Reading a Minibinder Interface on a RiboL-PSP-HEPN Domain Protein

An exposed methionine is the oddity of this site: a greasy side chain on a surface otherwise crowded with aspartates and glutamates. It belongs to a RiboL-PSP-HEPN domain-containing protein from Eubacteriales, and the binder facing it is a 67-residue minibinder. Structures and changes in binding alike were computed, not measured, so whether any of these designs really binds is unknown.

Target sequence: MEKASTLEGFEKALFSLDSKLSGVINTKLEIRAIGGFAMMYYGIRNKGYTIDIDSLTYKFDLIVSKLIEEVGEELGLEDDWLNTDCAMLEGFMNELAQEITWRDSKYVFKNIDLKVPDILGLIRSKAKAIHDGGLVPRSTDKKDLIDLLRNMEVNSIEEINSNEELKFIKSKYDRCYKYLCDIECW

Starting binder sequence: MTFDERLRELRANAGTNPRQRRYYEALRAALDEAREIFEWIAARAILPLTAEELGRMVHRQLRKRAL

The two are predicted to dock like this:
């Protein structure tokens, strides 16, 4: 059964991994966290939990993957609680990752370079997920998008249309835009 | 016996038994969902995935939906 965790649980896992990376790698491990972890990081999903940290980076080296598994076993998380699965899919590394404004995280690591998207970057990520629509409608992605828009005090399709920073939704993610048109306000 | 034949047999054995019918319907729904996720990933993968990688990705997506 899935081993979900809170923000605090993933924070503990990240610092454990940071410690294990000492003497193993020569340059900091890049992590570009999106998804549920990033939602929890900003406190937008206050009671949120997720099973993993999705990193929008290329596949980890085998030795790093083994340390991730080791931390997961020690802390009661999945063996792939930190993964790069999204990077193997079209439109992630070659497009989304380059469009996101990445912010340094609040954490101080010795061996990890962790960044999270700004709020607009999270909106880009959720709009892409909804637009791709290949997974049966994920109510979590729709709810997260609405919560992000509310965080920016954008509460209607009219406000989307008048916000220059949000015009990418219509131009790039028209299925997400249609969803927002259908509900009109939130 | 083929996979489809086993599913038909399971459905037939469920008949009008509510517990067995609910079990069959839940299993069918899970298999349909897994197939949709598999097809979505296959259509979007930028590199050939091993069977193990694909299985892990499908399983992870199913786990996320269960939350």
């Amino acid at each position: 059964m899935e081993k979900a965790s809170t923000l605090e649980g993933f924070e503990k896992a990240l610092f454990s991994l940071d410690s294990k990376l000492s003497g193993v790698i020569n340059t900091k491990l890049e992590i570009r966290a999106i998804g549920g972890f990033a939602m929890m990081y900003y406190g937008i999903r206050n009671k949120g939990y997720t099973i993993d940290i999705d990193s929008l980076t290329y596949k980890f080296d085998l030795i790093v993957s083994k340390l991730i598994e080791e931390v997961g076993e020690e802390l009661g998380l999945e063996d792939d609680w930190l993964n790069t699965d999204c990077a193997m899919l079209e439109g992630f590394m070659n497009e989304l990752a380059q469009e996101i404004t990445w912010r340094d995280s609040k954490y101080v690591f010795k061996n990890i370079d962790l960044k999270v998207p700004d709020i607009l970057g999270l909106i880009r990520s959720k709009a892409k997920a909804i637009h791709d629509g290949g997974l049966v409608p994920r109510s979590t992605d729709k709810k997260d998008l609405i919560d992000l828009l509310r965080n920016m005090e954008v509460n209607s399709i009219e406000e989307i249309n008048s916000n220059e920073e949000l015009k990418f939704i219509k131009s790039k993610y028209d299925r997400c835009y249609k969803y927002l048109c259908d509900i009109e306000c939130w | 016996m083929t996979f489809d034949e086993r599913l038909r047999e399971l459905r037939a054995n469920a008949g009008t038994n509510p517990r067995q019918r609910r079990y069959y319907e839940a299993l069918r729904a899970a298999l349909d969902e897994a197939r949709e996720i598999f097809e979505w990933i296959a259509a979007r993968a930028i590199l050939p995935l091993t069977a193990e990688e694909l299985g892990r990705m499908v399983h992870r997506q199913l786990r996320k939906r269960a939350l």

The methionine is the target's M88. Around it lie the target's acids D52, E78, D79, D80, D85 and D132, along with greasy patches at I51, L89 and V136. The starting binder meets them mainly with its third and fourth helices and the loop between. Below, "the parent" means the best design so far. Each variant is compared with it, and replaces it only if predicted to be better.

1. Introduced into the parent, R65Y/L67M produced a predicted loss in binding to the target, so the parent stayed. Both positions are at the binder's tail end. In the parent, R65 lay against the target's V136, and L67 filled a pocket formed by the target's A4, Y49, T50 and I51. With tyrosine and methionine there, the model no longer settled on a reliable placement, so the new contacts can't be read. Both replacements can still make greasy contacts, and nothing here shows which one did the harm.

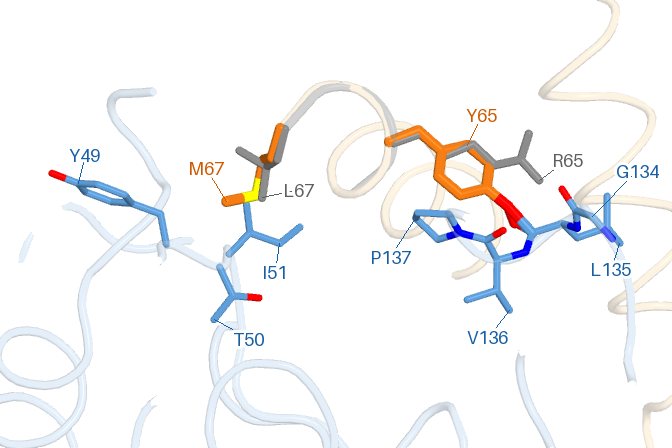
Close-up of R65Y and L67M, with the old side chains in gray, the new ones in orange and target residues including Y49, I51, L135 and V136 in blue. Dashes in these pictures mark polar contacts in a single prediction; only those that persist from model to model count as bonds in the text.

2. The next variant carried R44G and M57I, and the pair was predicted to weaken affinity for the target. Neither change was kept. The parent's R44, on helix 3, used its side chain to hydrogen bond to the backbone of the target's D132, while its own backbone paired with that of E90. M57, on helix 4, rested against the target's D85, M88 and L89. The variant had no dependable pose. A likely factor is that glycine has no side chain with which to reach D132, though M57I may have contributed.

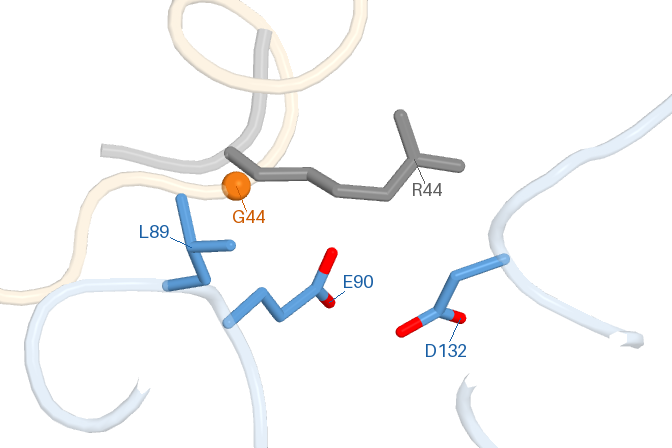
Close-up of R44G beside the target's L89, E90 and D132.

3. The I41V/E53K variant was expected to keep the affinity of the parent, more or less, and the parent was retained. I41 sat only loosely near the target's L89, and valine did the same. At position 53, on helix 4, the glutamate had formed a salt bridge with the target's K59. Lysine, with the opposite charge, formed one with D85 instead and also lay against M88. Elsewhere, the binder's M57 lost its contact with L89 and its L67 lost I51. The new salt bridge may simply have been offset by such losses.

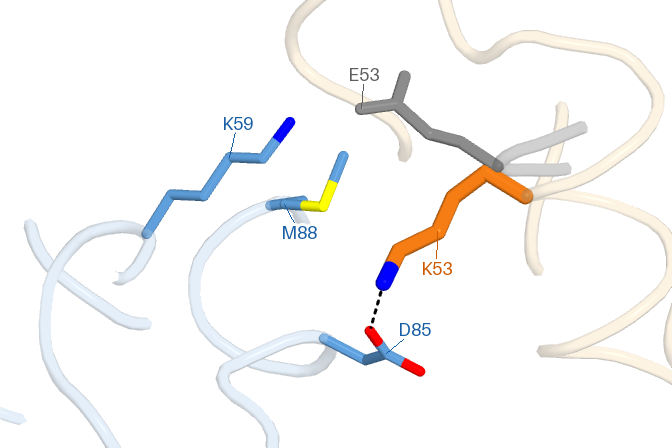
Close-up of E53K with the target's K59, D85 and M88.

4. Introduced into the binder, A45I/R63H gave an affinity that was predicted to be compromised, and the parent stood. A45, in the loop, had only a slight contact with the target's M88 and L89. R63, on helix 4, did more: it covered the target's I51 and E78 and formed a salt bridge with E78. The variant's placement was too uncertain to show what replaced these contacts. Histidine is shorter than arginine and mostly uncharged at neutral pH, so a weaker hold on E78 is a reasonable inference, but the bulkier residue at 45 can't be ruled out.

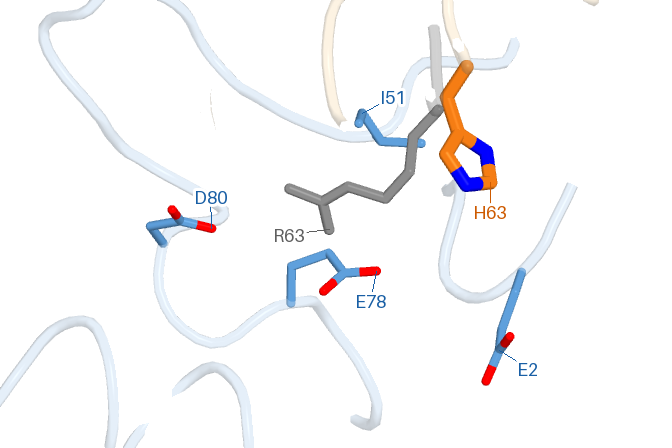
Close-up of R63H near the target's E2, I51, E78 and D80.

5. The binder was altered by Q61E and K64H, both on helix 4. Its grip on the target was thereby tightened, according to the prediction, and both changes were carried forward. Q61 had rested against the target's L135; E61 instead formed a salt bridge with the target's R138. K64 had held the target's D52 and D54 through its charge. H64 gave up those salt bridges but kept a hydrogen bond to D52, stayed against I51 and added contact with R138. The opposite charges of E61 and R138 probably helped, though the two changes weren't tested apart.

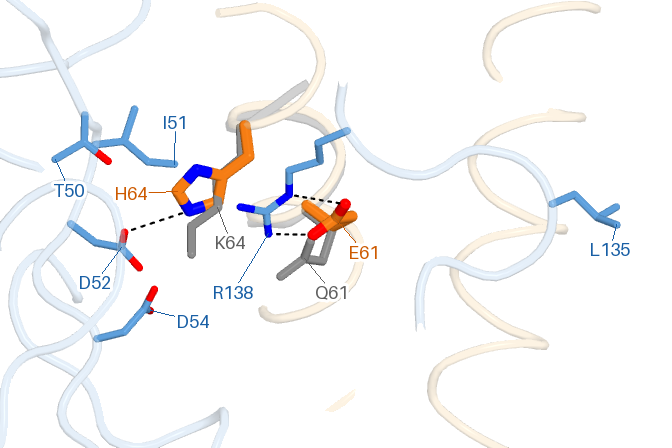
Close-up of Q61E and K64H around the target's I51, D52, D54, L135 and R138.

6. Introduced into the new parent, R11E/W40N produced a large predicted gain in binding to the target, and both changes were adopted. R11, on helix 1, touched nothing on the target before or after. W40, on helix 3, had lain against the target's L89 and D132 while hydrogen bonding to the backbone of D132. Asparagine gave up the broad contact and kept the hydrogen bond. The binder's R44 now rested against L89 and was no longer close to the target's like-charged R175. Relief of that repulsion may have helped, but the contacts don't fully explain so large a gain.

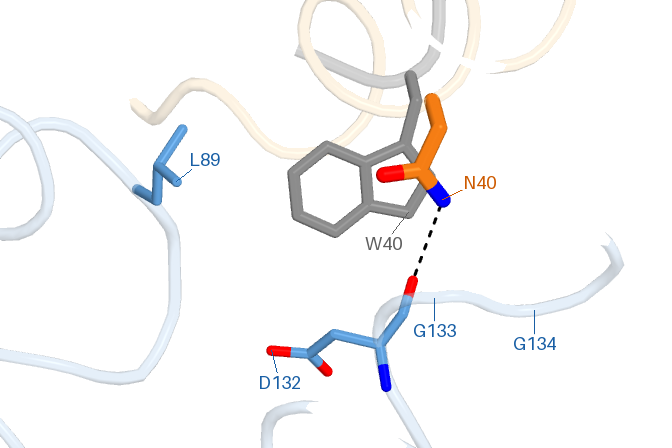
Close-up of W40N beside the target's L89, D132, G133 and G134.

7. A variant with D32P and I46A came next, and the pair was predicted to improve affinity for the target. Both became part of the parent. D32, on helix 3, had no steady contact with the target, and neither did P32. In the loop, I46 had covered the target's M88, L89 and E90; A46 lost that coverage but kept its backbone hydrogen bond with M88. Meanwhile, the binder's helix 2 gained salt bridges: R19 with the target's E69 and D79, and R22 with E78. These pairings of opposite charge are the likeliest source of the gain, but which change brought them about is unclear.

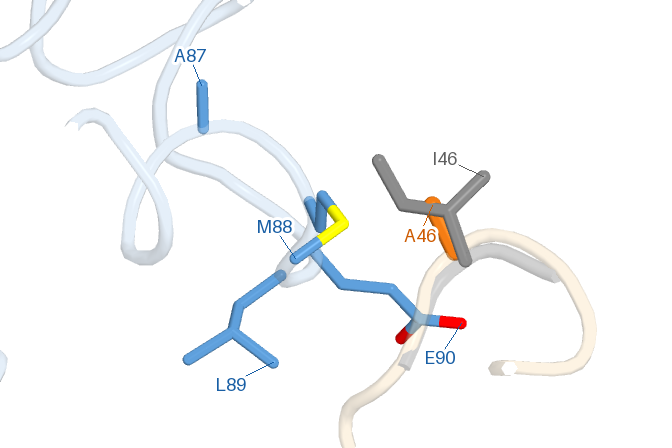
Close-up of I46A along the target's A87, M88, L89 and E90.

8. The R63Y/L67G variant was predicted to lose much of its affinity for the target, and it was dropped. R63 had been in contact with the target's E2, I51 and E78, with salt bridges to E78 and D80. Y63 still lay against E2 and I51, but both salt bridges were gone. L67 had filled the pocket of A4, Y49, T50 and I51, whereas G67 was merely near T140. The binder's H59 gained a hydrogen bond to E2, which evidently didn't compensate. Losing charge at one position and greasy bulk at the other plausibly explains the drop, in shares that can't be separated.

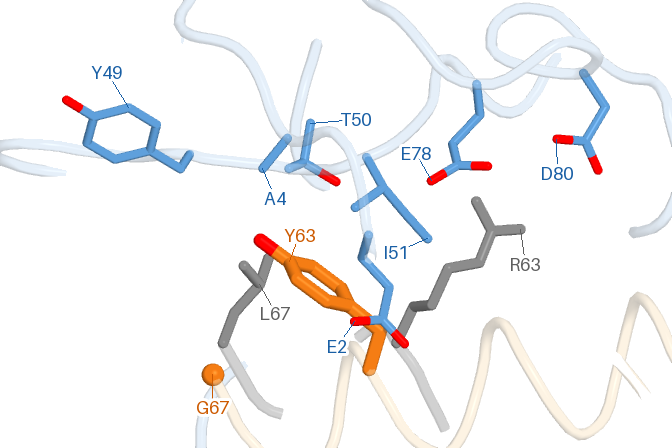
Close-up of R63Y and L67G near the target's E2, Y49, I51, E78 and D80.

9. Introduced into the binder, L47I/E53D gave an affinity that was predicted to be improved, and both changes were carried forward. L47, in the loop, had made no steady contact with the target; I47 lay against the target's M88. At position 53, aspartate kept the contact with M88 that glutamate had made. Nearby, the binder's A46 now touched the target's L89 and E90, and H64 gained a hydrogen bond to R138. Extra greasy contact at M88 is a sensible partial reason, although the two changes were made together.

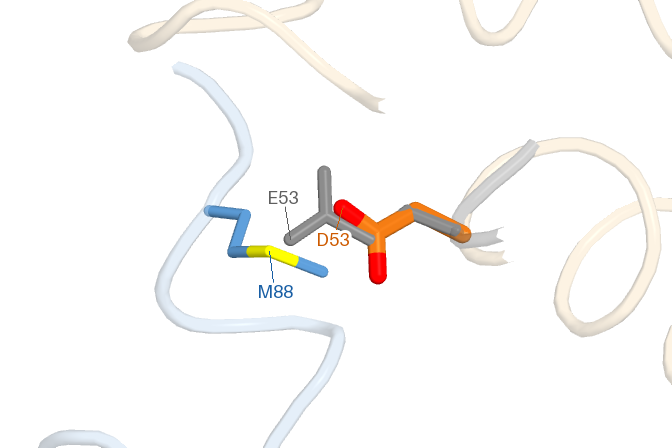
Close-up of E53D against the target's M88.

10. The binder was altered by E25A on helix 2 and A42V on helix 3. Its grip on the target was thereby loosened, by prediction, and the parent was kept. Neither position touched the target before or after the change, so any effect had to be indirect. The binder's R22 lost its salt bridge with the target's E78, A46 lost its contact with E90, and H64 lost its hydrogen bond to R138. The missing charge pair fits the weaker prediction, but the contacts don't show how either change caused it.

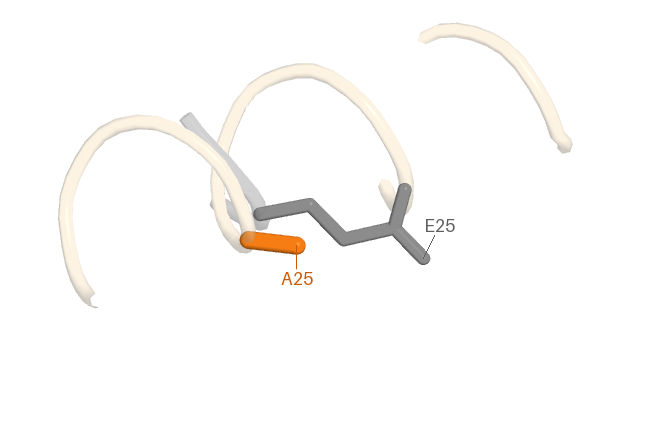
Close-up of E25A, with no target residue close enough to be drawn.

11. Introduced into the parent, L27F/A30N produced no real predicted change in binding to the target, and the parent was left as it was. Both positions are on helix 2, and neither the old nor the new side chains had a steady contact with the target. Small shifts appeared elsewhere: the binder's E36 came to rest against the target's V136 and M57 against M88, while H64 lost its hydrogen bond to R138. A near-even result is unsurprising for positions away from the interface.

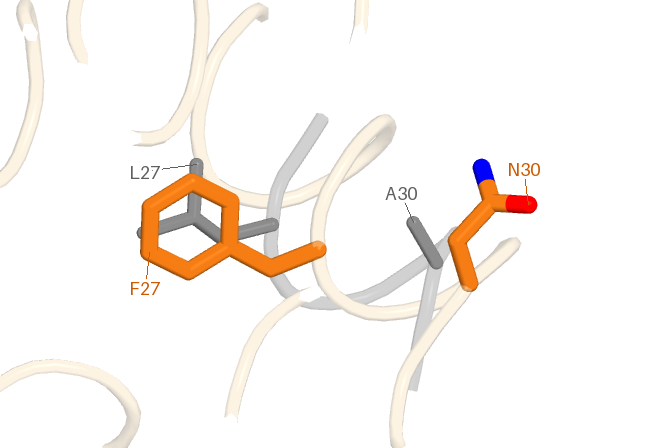
Close-up of L27F and A30N, with no target residue close enough to be drawn.

12. In the next variant, R19K was joined by E25A, and together they were predicted to weaken affinity for the target. The parent was retained. R19 had formed salt bridges with the target's E69 and D79, whereas K19 only came near E73 and D79. The binder's R22 also lost its salt bridge with E78, and L67 its contact with Y49. Fewer opposite-charge pairs would account for the loss, but this variant alone can't say whether position 19 or position 25 was responsible.

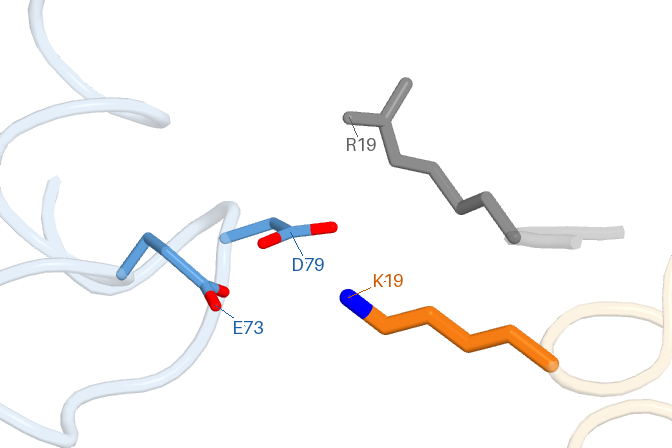
Close-up of R19K, the old binder laid onto the new pose, near the target's E73 and D79.

13. The R19K/E36A variant was expected to keep the affinity of the parent, approximately, and the parent didn't change. This time K19 formed salt bridges with both E69 and D79 of the target, just as R19 had. E36, on helix 3, had only a light contact with the target's V136, and alanine matched it. The binder's H64 did lose its hydrogen bond to R138. Since lysine carries the same positive charge as arginine, the even result makes sense.

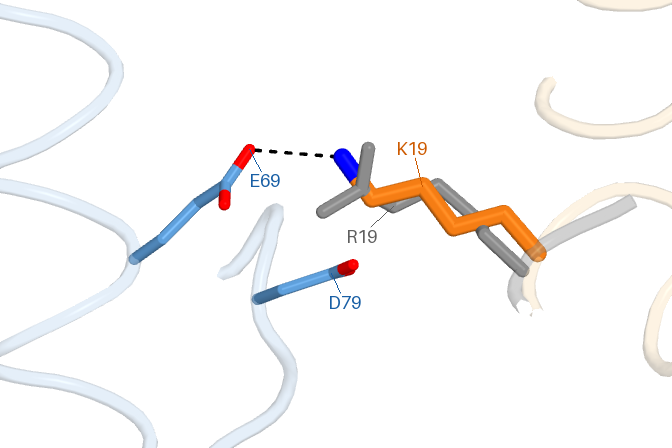
Close-up of R19K with the target's E69 and D79.

14. Introduced into the binder, R19K/R28A gave an affinity that was predicted to be about the same, and neither change was adopted. K19 held the target's E69 but not D79. R28, also on helix 2, had no steady contact with the target, and nor did A28. Again the binder's H64 lost its hydrogen bond to R138. Lysine had now appeared at position 19 in two variants without a clear penalty, which points suspicion in the earlier, weaker one towards E25A.

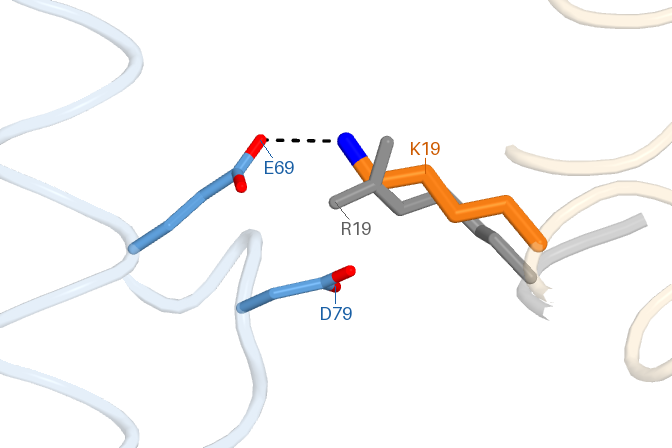
Close-up of R19K, again with the target's E69 and D79.

15. The binder was altered by R19I and R60A. Its grip on the target was thereby loosened severely, the prediction said, and the parent remained. R19 had bridged to the target's E69 and D79. R60, on helix 4, had formed salt bridges with D52, D80 and D85 while resting against I51 and N83. No trustworthy pose came out for the variant. Isoleucine and alanine are both uncharged, so losing two positive charges opposite a cluster of acids probably explains much of the damage, though not how it divides between them.

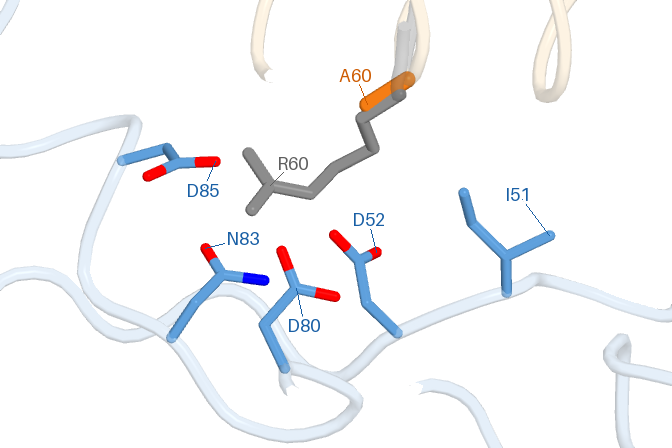
Close-up of R60A near the target's I51, D52, D80, N83 and D85.

The best design overall is the one formed by L47I/E53D on top of the earlier accepted changes. It differs from the start by R11E, D32P, W40N, I46A, L47I, E53D, Q61E and K64H, and is predicted to bind far better.

Final binder sequence: MTFDERLRELEANAGTNPRQRRYYEALRAALPEAREIFENIAARAAIPLTAEDLGRMVHRELRHRAL

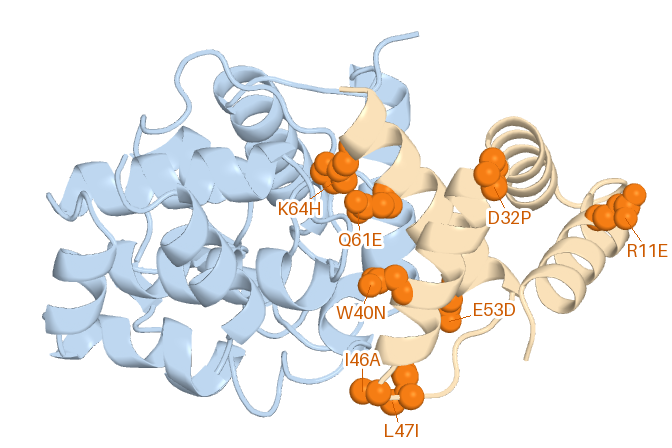
The whole final complex, with the target in pale blue, the binder in pale orange and the side chains that differ from the start as orange spheres.

What does this target want from a binder? Above all, the predictions favor positive charge facing its acids. Binder positions 19, 22, 60 and 63 carry much of that load, reaching the target's E69, E78, D79, D80, D52 and D85. Lysine seems an acceptable stand-in for arginine at 19. Uncharged residues at 19 and 60 together were predicted to be very costly, and histidine or tyrosine at 63 appeared only in weaker variants, though never alone.

The greasy spots want modest, well-placed side chains. Leucine at 67 suits the pocket around Y49 and I51, and glycine there should be avoided. Methionine at 57 and isoleucine at 47 serve the area around M88 and L89, where alanine at 46 is enough to keep the backbone hydrogen bond. Position 53 is forgiving: glutamate, aspartate and lysine all appeared without a predicted loss.

Near D132, the predictions favor arginine at 44 and asparagine rather than tryptophan at 40. Near R138, they favor glutamate at 61 and histidine at 64. Finally, positions that don't touch the target aren't automatically free: both variants with E25A were predicted to be weaker, so that glutamate is best left alone. Because every variant combined two changes, these are leanings to test one at a time, not settled rules.